Tuning a minibinder against a TNase-like protein

A phenylalanine projected from a loop of the target, a TNase-like domain-containing protein, and two helices of a 69-residue minibinder lay around its ring. All structures and binding changes described here were computed by a model, and none was measured.

Target sequence: MIKEQLYTFKANCYNVVDGDTIDVILDFGFDISADRRLRLLNVDTPERGQENYKEATEFVKDKVYNNEVLVQTYKDDNFGRYLANVYFGEDEVSLSDAIKESGLIKPNSKWNEGEQND

Starting binder: HPYTKEEMEQEMEQVLEGVKQEIEKEDLQDIFQQIKKSFKNRYKDNDPEIVAEILEAARQELIEEVKKQ

The predicted pose of the binder on its target:
């Protein structure tokens, strides 16, 4: 888990790839910006073909598409993509937390760990 | 409405952290000129020697970043 955050940047989300991956224009200040594909930290949403894939994608679109967000980026180990915490709305709500609270996450099957709630 | 040196350095540090993610050798001059223009304009009421000092430190930091690549 990444413990330290360097900086928070304003960004505009112009595309939602799926429930845990978005495209933004990051604003570094002084009229300098970058186009980034961001992978949300701490959440894993369904992939194409899995249950709730479209629902998770639409949930994220409803929150961030064509909107300004706050982004904290972390070390990227894939070309053209960065890991990020993303916060939306006037209350600066964590997008990953909102997705997890919605339940629209990949069914990390508890069958590998054996746990199901009541 | 002058800013403190520390306030000016903090804004420059944030910009540089973003720019370091993007900068390549071929971009150094153009990116620095944009930083210089914007920084001088934003802090035009501040001591120009302090503004110049911060700009030179930023330039050297970007040069060092490009060398790592």
């Amino acid at each position: 888990m990444i413990k330290e955050q360097l900086y928070t940047f304003k960004a505009n989300c112009y595309n939602v790839v799926d429930g845990d991956t978005i495209d933004v224009i990051l604003d570094f200040g002084f009229d300098i910006s970058a186009d980034r594909r961001l992978r949300l930290l701490n959440v894993d949403t369904p992939e194409r073909g899995q249950e709730n894939y479209k629902e998770a994608t639409e949930f994220v679109k409803d929150k961030v598409y064509n909107n300004e967000v706050l982004v904290q980026t972390y070390k990227d180990d894939n070309f053209g993509r960065y890991l990020a915490n993303v916060y939306f709305g006037e209350d600066e709500v964590s997008l990953s937390d909102a997705i997890k609270e919605s339940g629209l996450i990949k069914p990390n099957s508890k069958w590998n760990e054996g746990e199901q709630n009541d | 409405h002058p800013y403190t040196k520390e306030e000016m350095e903090q804004e420059m540090e944030q910009v540089l952290e973003g720019v370091k993610q993007e900068i390549e050798k071929e971009d150094l001059q153009d990116i620095f000129q944009q930083i210089k223009k914007s920084f001088k304009n934003r802090y035009k009421d501040n001591d120009p020697e302090i503004v110049a000092e911060i700009l030179e430190a930023a330039r050297q930091e970007l040069i060092e970043e490009v060398k790592k690549q």

That phenylalanine was the target's F30. Nearby strands supplied F9, L26, F28, I32, R36, T73 and Y82, and another loop supplied Y7. Each mutant was made from the running best, initially the starting binder, and compared with it. Substitutions always refer to the binder.

The first mutant was Q14H+E17D, in helix 1. Both original residues rested against the target's Y7, and Q14 also hydrogen-bonded to the backbone of target T8. Predicted binding was essentially unchanged, and the starting design stayed. H14 now met the target's F9 and D17 its L6, so the new contacts may have offset those lost.

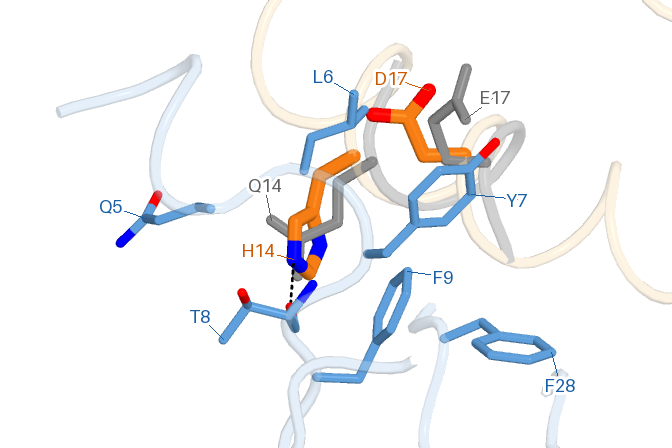
Q14H+E17D near target L6, Y7, T8 and F9, with old side chains in gray, new ones in orange and target residues in blue. In every panel, a dashed line is a polar contact in that particular model; only those that persist from model to model count as bonds in the text.

E11V+M12Y replaced two helix 1 residues that touched the target's F30. The modelled interface deteriorated sharply, and the binder could not be placed reliably. A branched valine and a bulky tyrosine may have fitted around the ring less well than the flexible originals, though either could have been responsible.

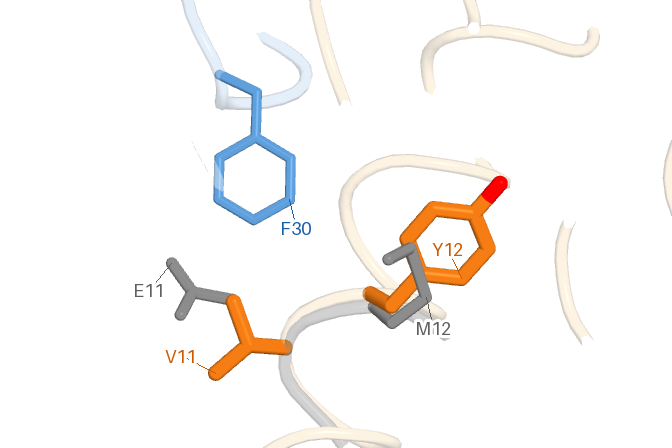
E11V+M12Y beside target F30, overlaid on the earlier pose.

In Q14R+E22P, the glutamine beside target Y7 and T8 changed together with E22, which lay against the target's F28 and A34 and formed a salt bridge with its R36. This mutant was predicted to bind far more weakly, with no trustworthy pose. Proline cannot form that bridge and can disturb a helix, but the arginine may also have contributed.

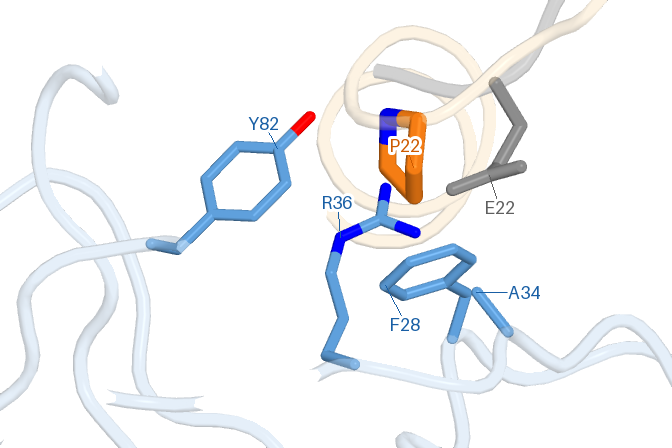
E22P near target F28, A34, R36 and Y82, overlaid on the earlier pose.

E11R+Q14R put arginines where the binder had touched the target's F30, Y7 and T8. The pair was expected to hurt badly, and the binding geometry became uncertain. Long, positive side chains about one helical turn apart may have suited this aromatic stretch poorly.

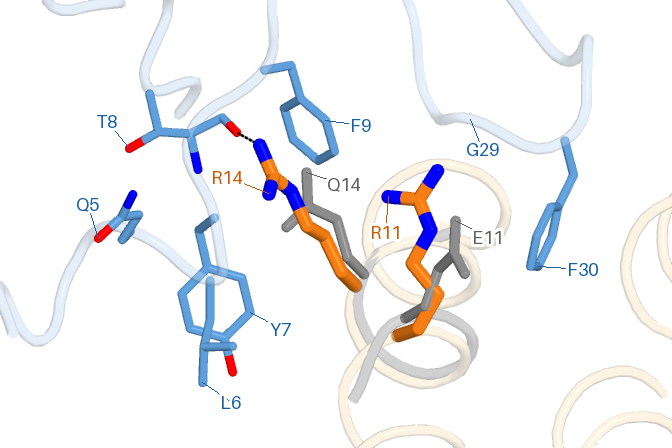
E11R+Q14R near target Y7, T8, F9 and F30.

F39K altered a helix 2 residue whose ring lay against the target's F30. On its own, it was predicted to impair binding severely, leaving no dependable placement. Lysine lacks a broad nonpolar face and is costly to bury, so it probably could not cover F30 or support the binder's helices as phenylalanine had.

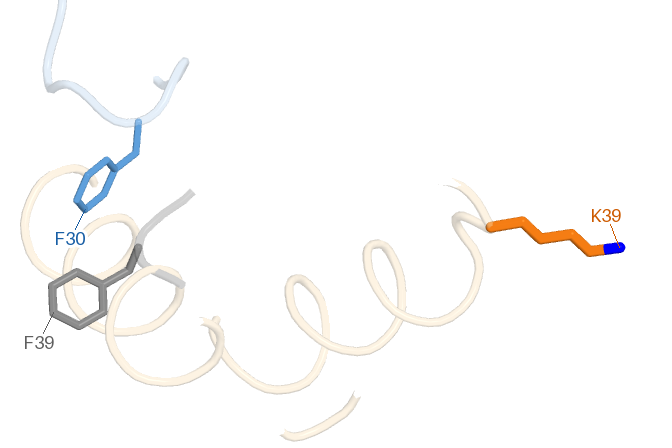
F39K beside target F30, overlaid on the earlier pose.

Q14L exchanged the glutamine that touched target Y7 and bonded to the T8 backbone for a nonpolar residue of similar size. The modelled interface deteriorated, and the pose was unresolved. Leucine's side chain cannot hydrogen-bond, which may have mattered. Polarity alone was no guarantee, however, given the mutants containing Q14R.

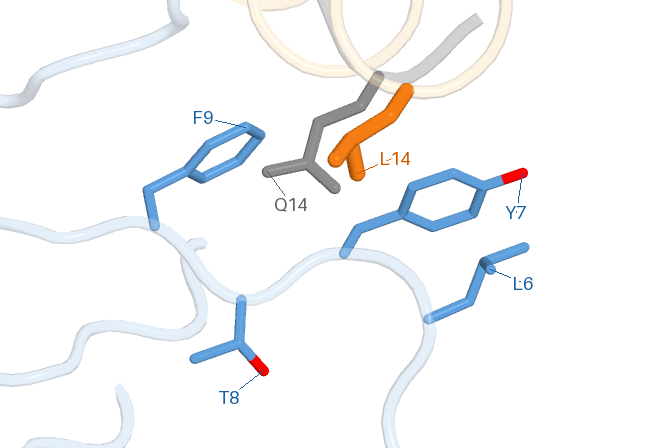
Q14L near target L6, Y7, T8 and F9.

E22V+Q34A changed both helices. E22 had paired with the target's R36, while Q34 had touched its I32 and hydrogen-bonded to the backbone of F30. Much weaker binding was predicted, without a credible docked arrangement. Both replacements were shorter and nonpolar, so they plausibly gave up polar bonds without reaching anything new.

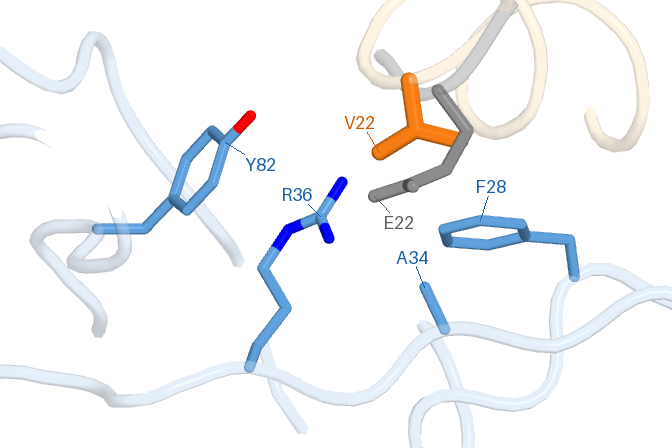
E22V near target F28, A34, R36 and Y82, overlaid on the earlier pose.

E13K reversed the charge of a helix 1 residue that leaned on the target's Y7 and hydrogen-bonded to it. The modelled interface neither improved nor deteriorated appreciably, so the starting design remained. K13 still touched Y7 but made no hydrogen bond, suggesting that this bond and the sign of the charge counted for little.

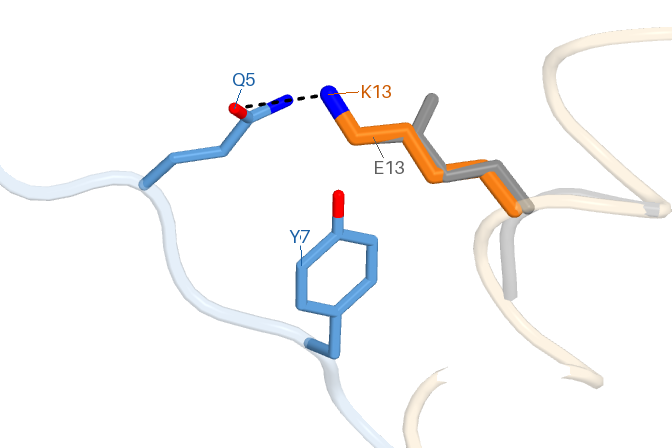
E13K near target Q5 and Y7.

V19A+E22R involved the valine touching the target's I32 and the glutamate paired with its R36. Together they were expected to hurt greatly, and no reliable pose emerged. Arginine would have brought a positive charge close to R36, while alanine offered less nonpolar surface. Either effect could explain the loss.

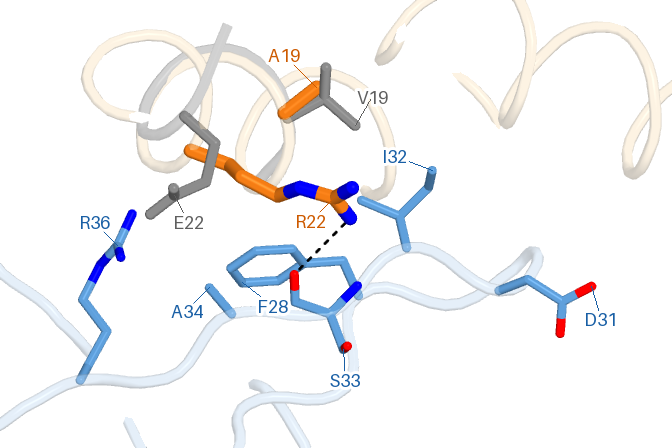
V19A+E22R near target F28, I32, A34 and R36.

I35A shortened a helix 2 side chain that contacted both F30 and I32 of the target. This single substitution was predicted to weaken binding drastically, and the binder's position became doubtful. A lone methyl group probably left a gap where isoleucine had filled the space beside those two hydrophobic residues.

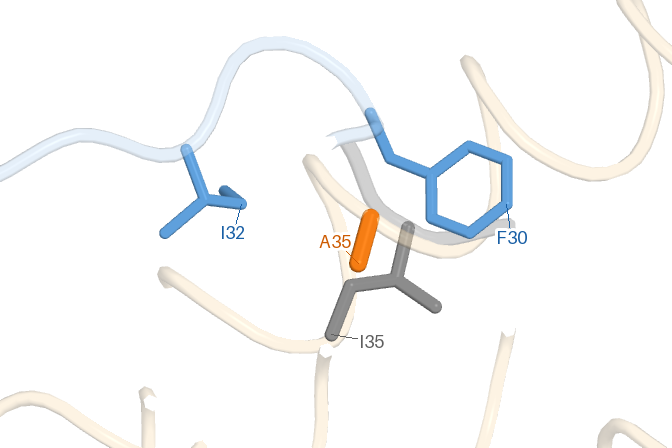
I35A beside target F30 and I32.

E17Y placed an aromatic ring where glutamate had rested on the target's Y7. The modelled interface improved, and this mutant became the running best. Y17 kept the Y7 contact, reached the target's F9 and hydrogen-bonded to the backbone of T73. Tyrosine likely suited the spot because it offered a ring to aromatic neighbours and a hydroxyl to the strand.

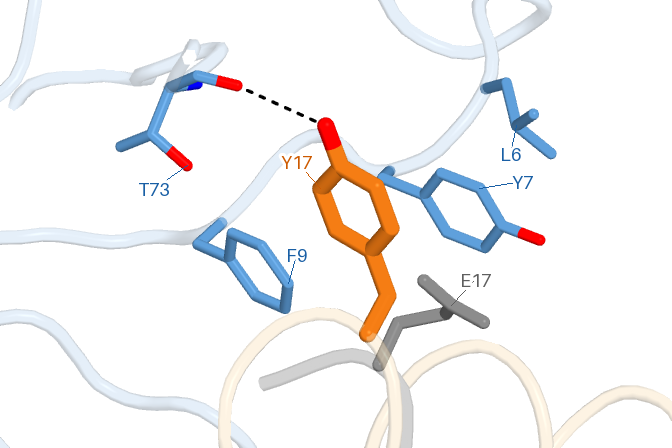
E17Y near target Y7, F9 and T73.

V19Y+Q21T was built on that design, in which V19 touched the target's I32, and Q21 hydrogen-bonded to its T73 and, through the binder's backbone, to Y82. The mutant was predicted to bind much more weakly and could not be positioned with confidence. Tyrosine may have crowded the valine's space, or threonine may have been too short to reach T73.

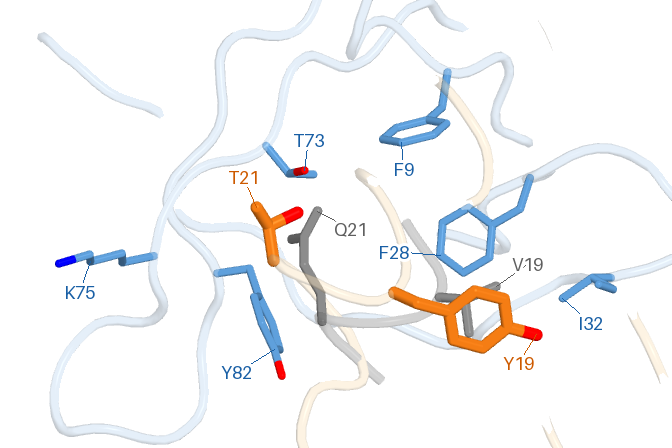
V19Y+Q21T near target F28, I32, T73 and Y82.

T4S+E22M paired a change at a loop residue lacking steady target contact with one at the glutamate that touched the target's F28 and A34, bridged to R36 and hydrogen-bonded to Y82. The combination was predicted to improve binding, and both substitutions were carried forward. S4 still had no steady contact. M22 nestled among the target's L26, F28, L38, T73 and Y82, with a backbone hydrogen bond to R36. The binder's V15 and V19 gained contact with F28, although M12 left F30, V19 left I32, and Q21 traded packing against Y82 for T73.

Methionine was the likelier cause, though it was not tested alone. A long, flexible, uncharged side chain could apparently enter a hydrophobic pocket and repay the lost salt bridge. That reading also fitted the earlier mutants here, since proline and valine were short and arginine was charged.

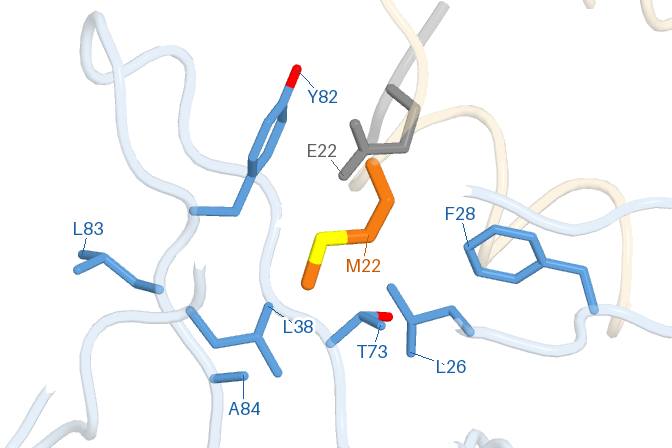
E22M among target L26, F28, L38, T73 and Y82, with the old binder overlaid on the new pose.

V15L+Y17P changed the valine lying against the target's F28 and F30, along with the tyrosine that touched Y7 and bonded to the T73 backbone. Tighter binding was predicted, making this the running best. The pose shifted: L15 reached I32 as well as F28 and F30, while P17 retained only Y7. The binder's Q21 now bonded to the T73 backbone, and M22 gained contact with F9 and a backbone hydrogen bond to Y82. Meanwhile, binder E13 lost Y7 and Q14 lost F9.

Leucine probably filled the hydrophobic patch more fully, and proline may have reshaped helix 1, but their contributions could not be separated. Tyrosine's earlier advantage may have belonged to the earlier pose.

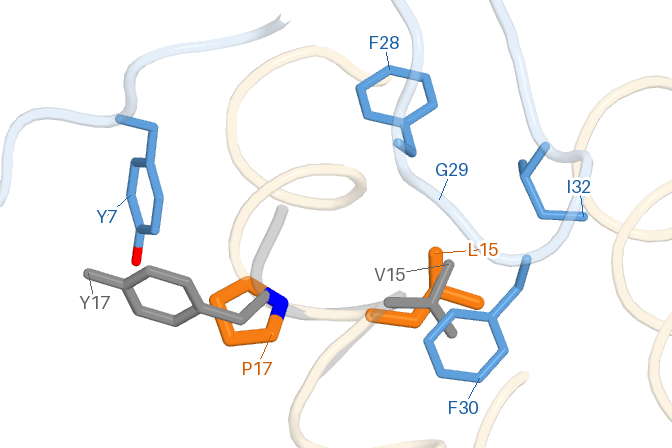
V15L+Y17P near target Y7, F28, F30 and I32, with the old binder overlaid on the new pose.

Q21V+R42Y replaced the glutamine bonded to the target's T73 backbone and a helix 2 arginine resting on F30. The pair was expected to hurt, and it was not kept. V21 touched the target's Y7 instead, and Y42 stayed on F30, which gained packing from the binder's S38 but lost it from L15. Losing the T73 bond was a plausible cause, as was rearrangement around F30.

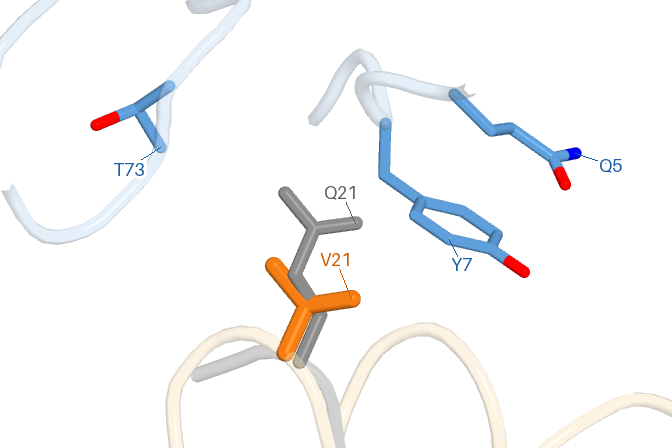
Q21V near target Q5, Y7 and T73.

E11K+L15M altered the glutamate beside the target's F30 and the leucine spanning F28, F30 and I32. The modelled interface deteriorated greatly. K11 only grazed F30, M15 kept F30 alone, and the binder's F39 lost contact with it. The hydrophobic cluster seemed to have loosened, though the charge reversal and the change of shape could each have contributed.

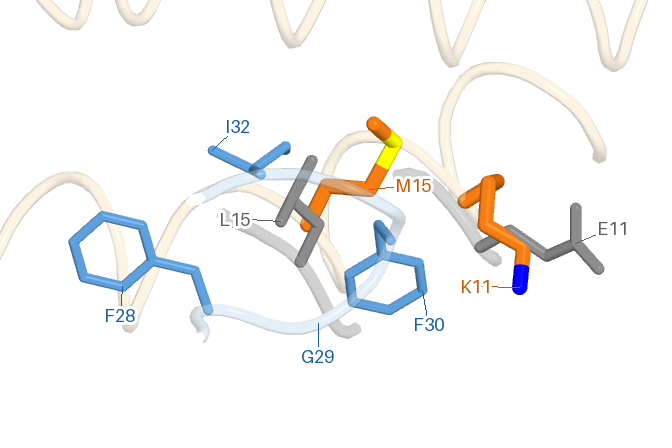
E11K+L15M near target F28, F30 and I32.

The best design overall was therefore the one reached with V15L+Y17P. It differed from the start by T4S+V15L+E17P+E22M, had a confidently modelled interface, and was predicted to bind far more tightly.

Final binder: HPYSKEEMEQEMEQLLPGVKQMIEKEDLQDIFQQIKKSFKNRYKDNDPEIVAEILEAARQELIEEVKKQ

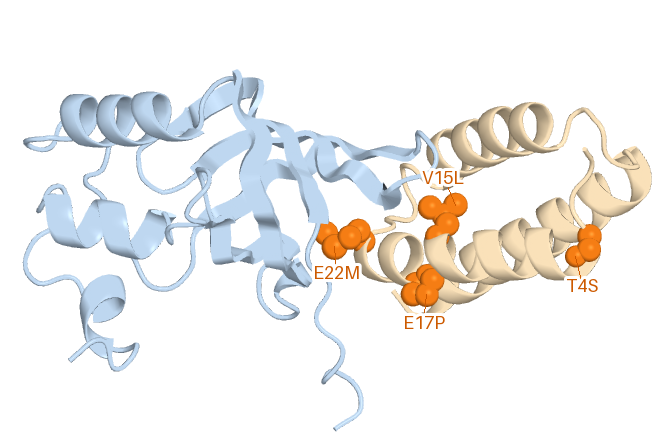
The final complex, with the target in pale blue, the binder in pale orange and side chains that differ from the start as orange spheres.

The predictions favored a binder that enclosed the target's F28, F30 and I32 in well-fitted hydrophobic side chains: leucine at binder position 15, valine at 19, isoleucine at 35 and phenylalanine at 39, with E11 and R42 alongside. They also favored methionine at 22, reaching toward the target's F9, L26, F28 and Y82. Position 17, beside target Y7, did well with tyrosine and later, together with L15, with proline, while position 13 tolerated either charge.

Polar groups framed this core in the final model. The binder's Q21, Q34 and S38 bonded to the target backbone at T73, S33 and F30, respectively, and its E24 and D27 formed salt bridges with target K75 and R36. The clearest things to avoid were alanine at 35, lysine at 39 and leucine at 14. On the less certain evidence of paired substitutions, the predictions also disfavored replacing E11, shortening Q21, making position 19 much smaller or larger, and putting a short or positive side chain at 22.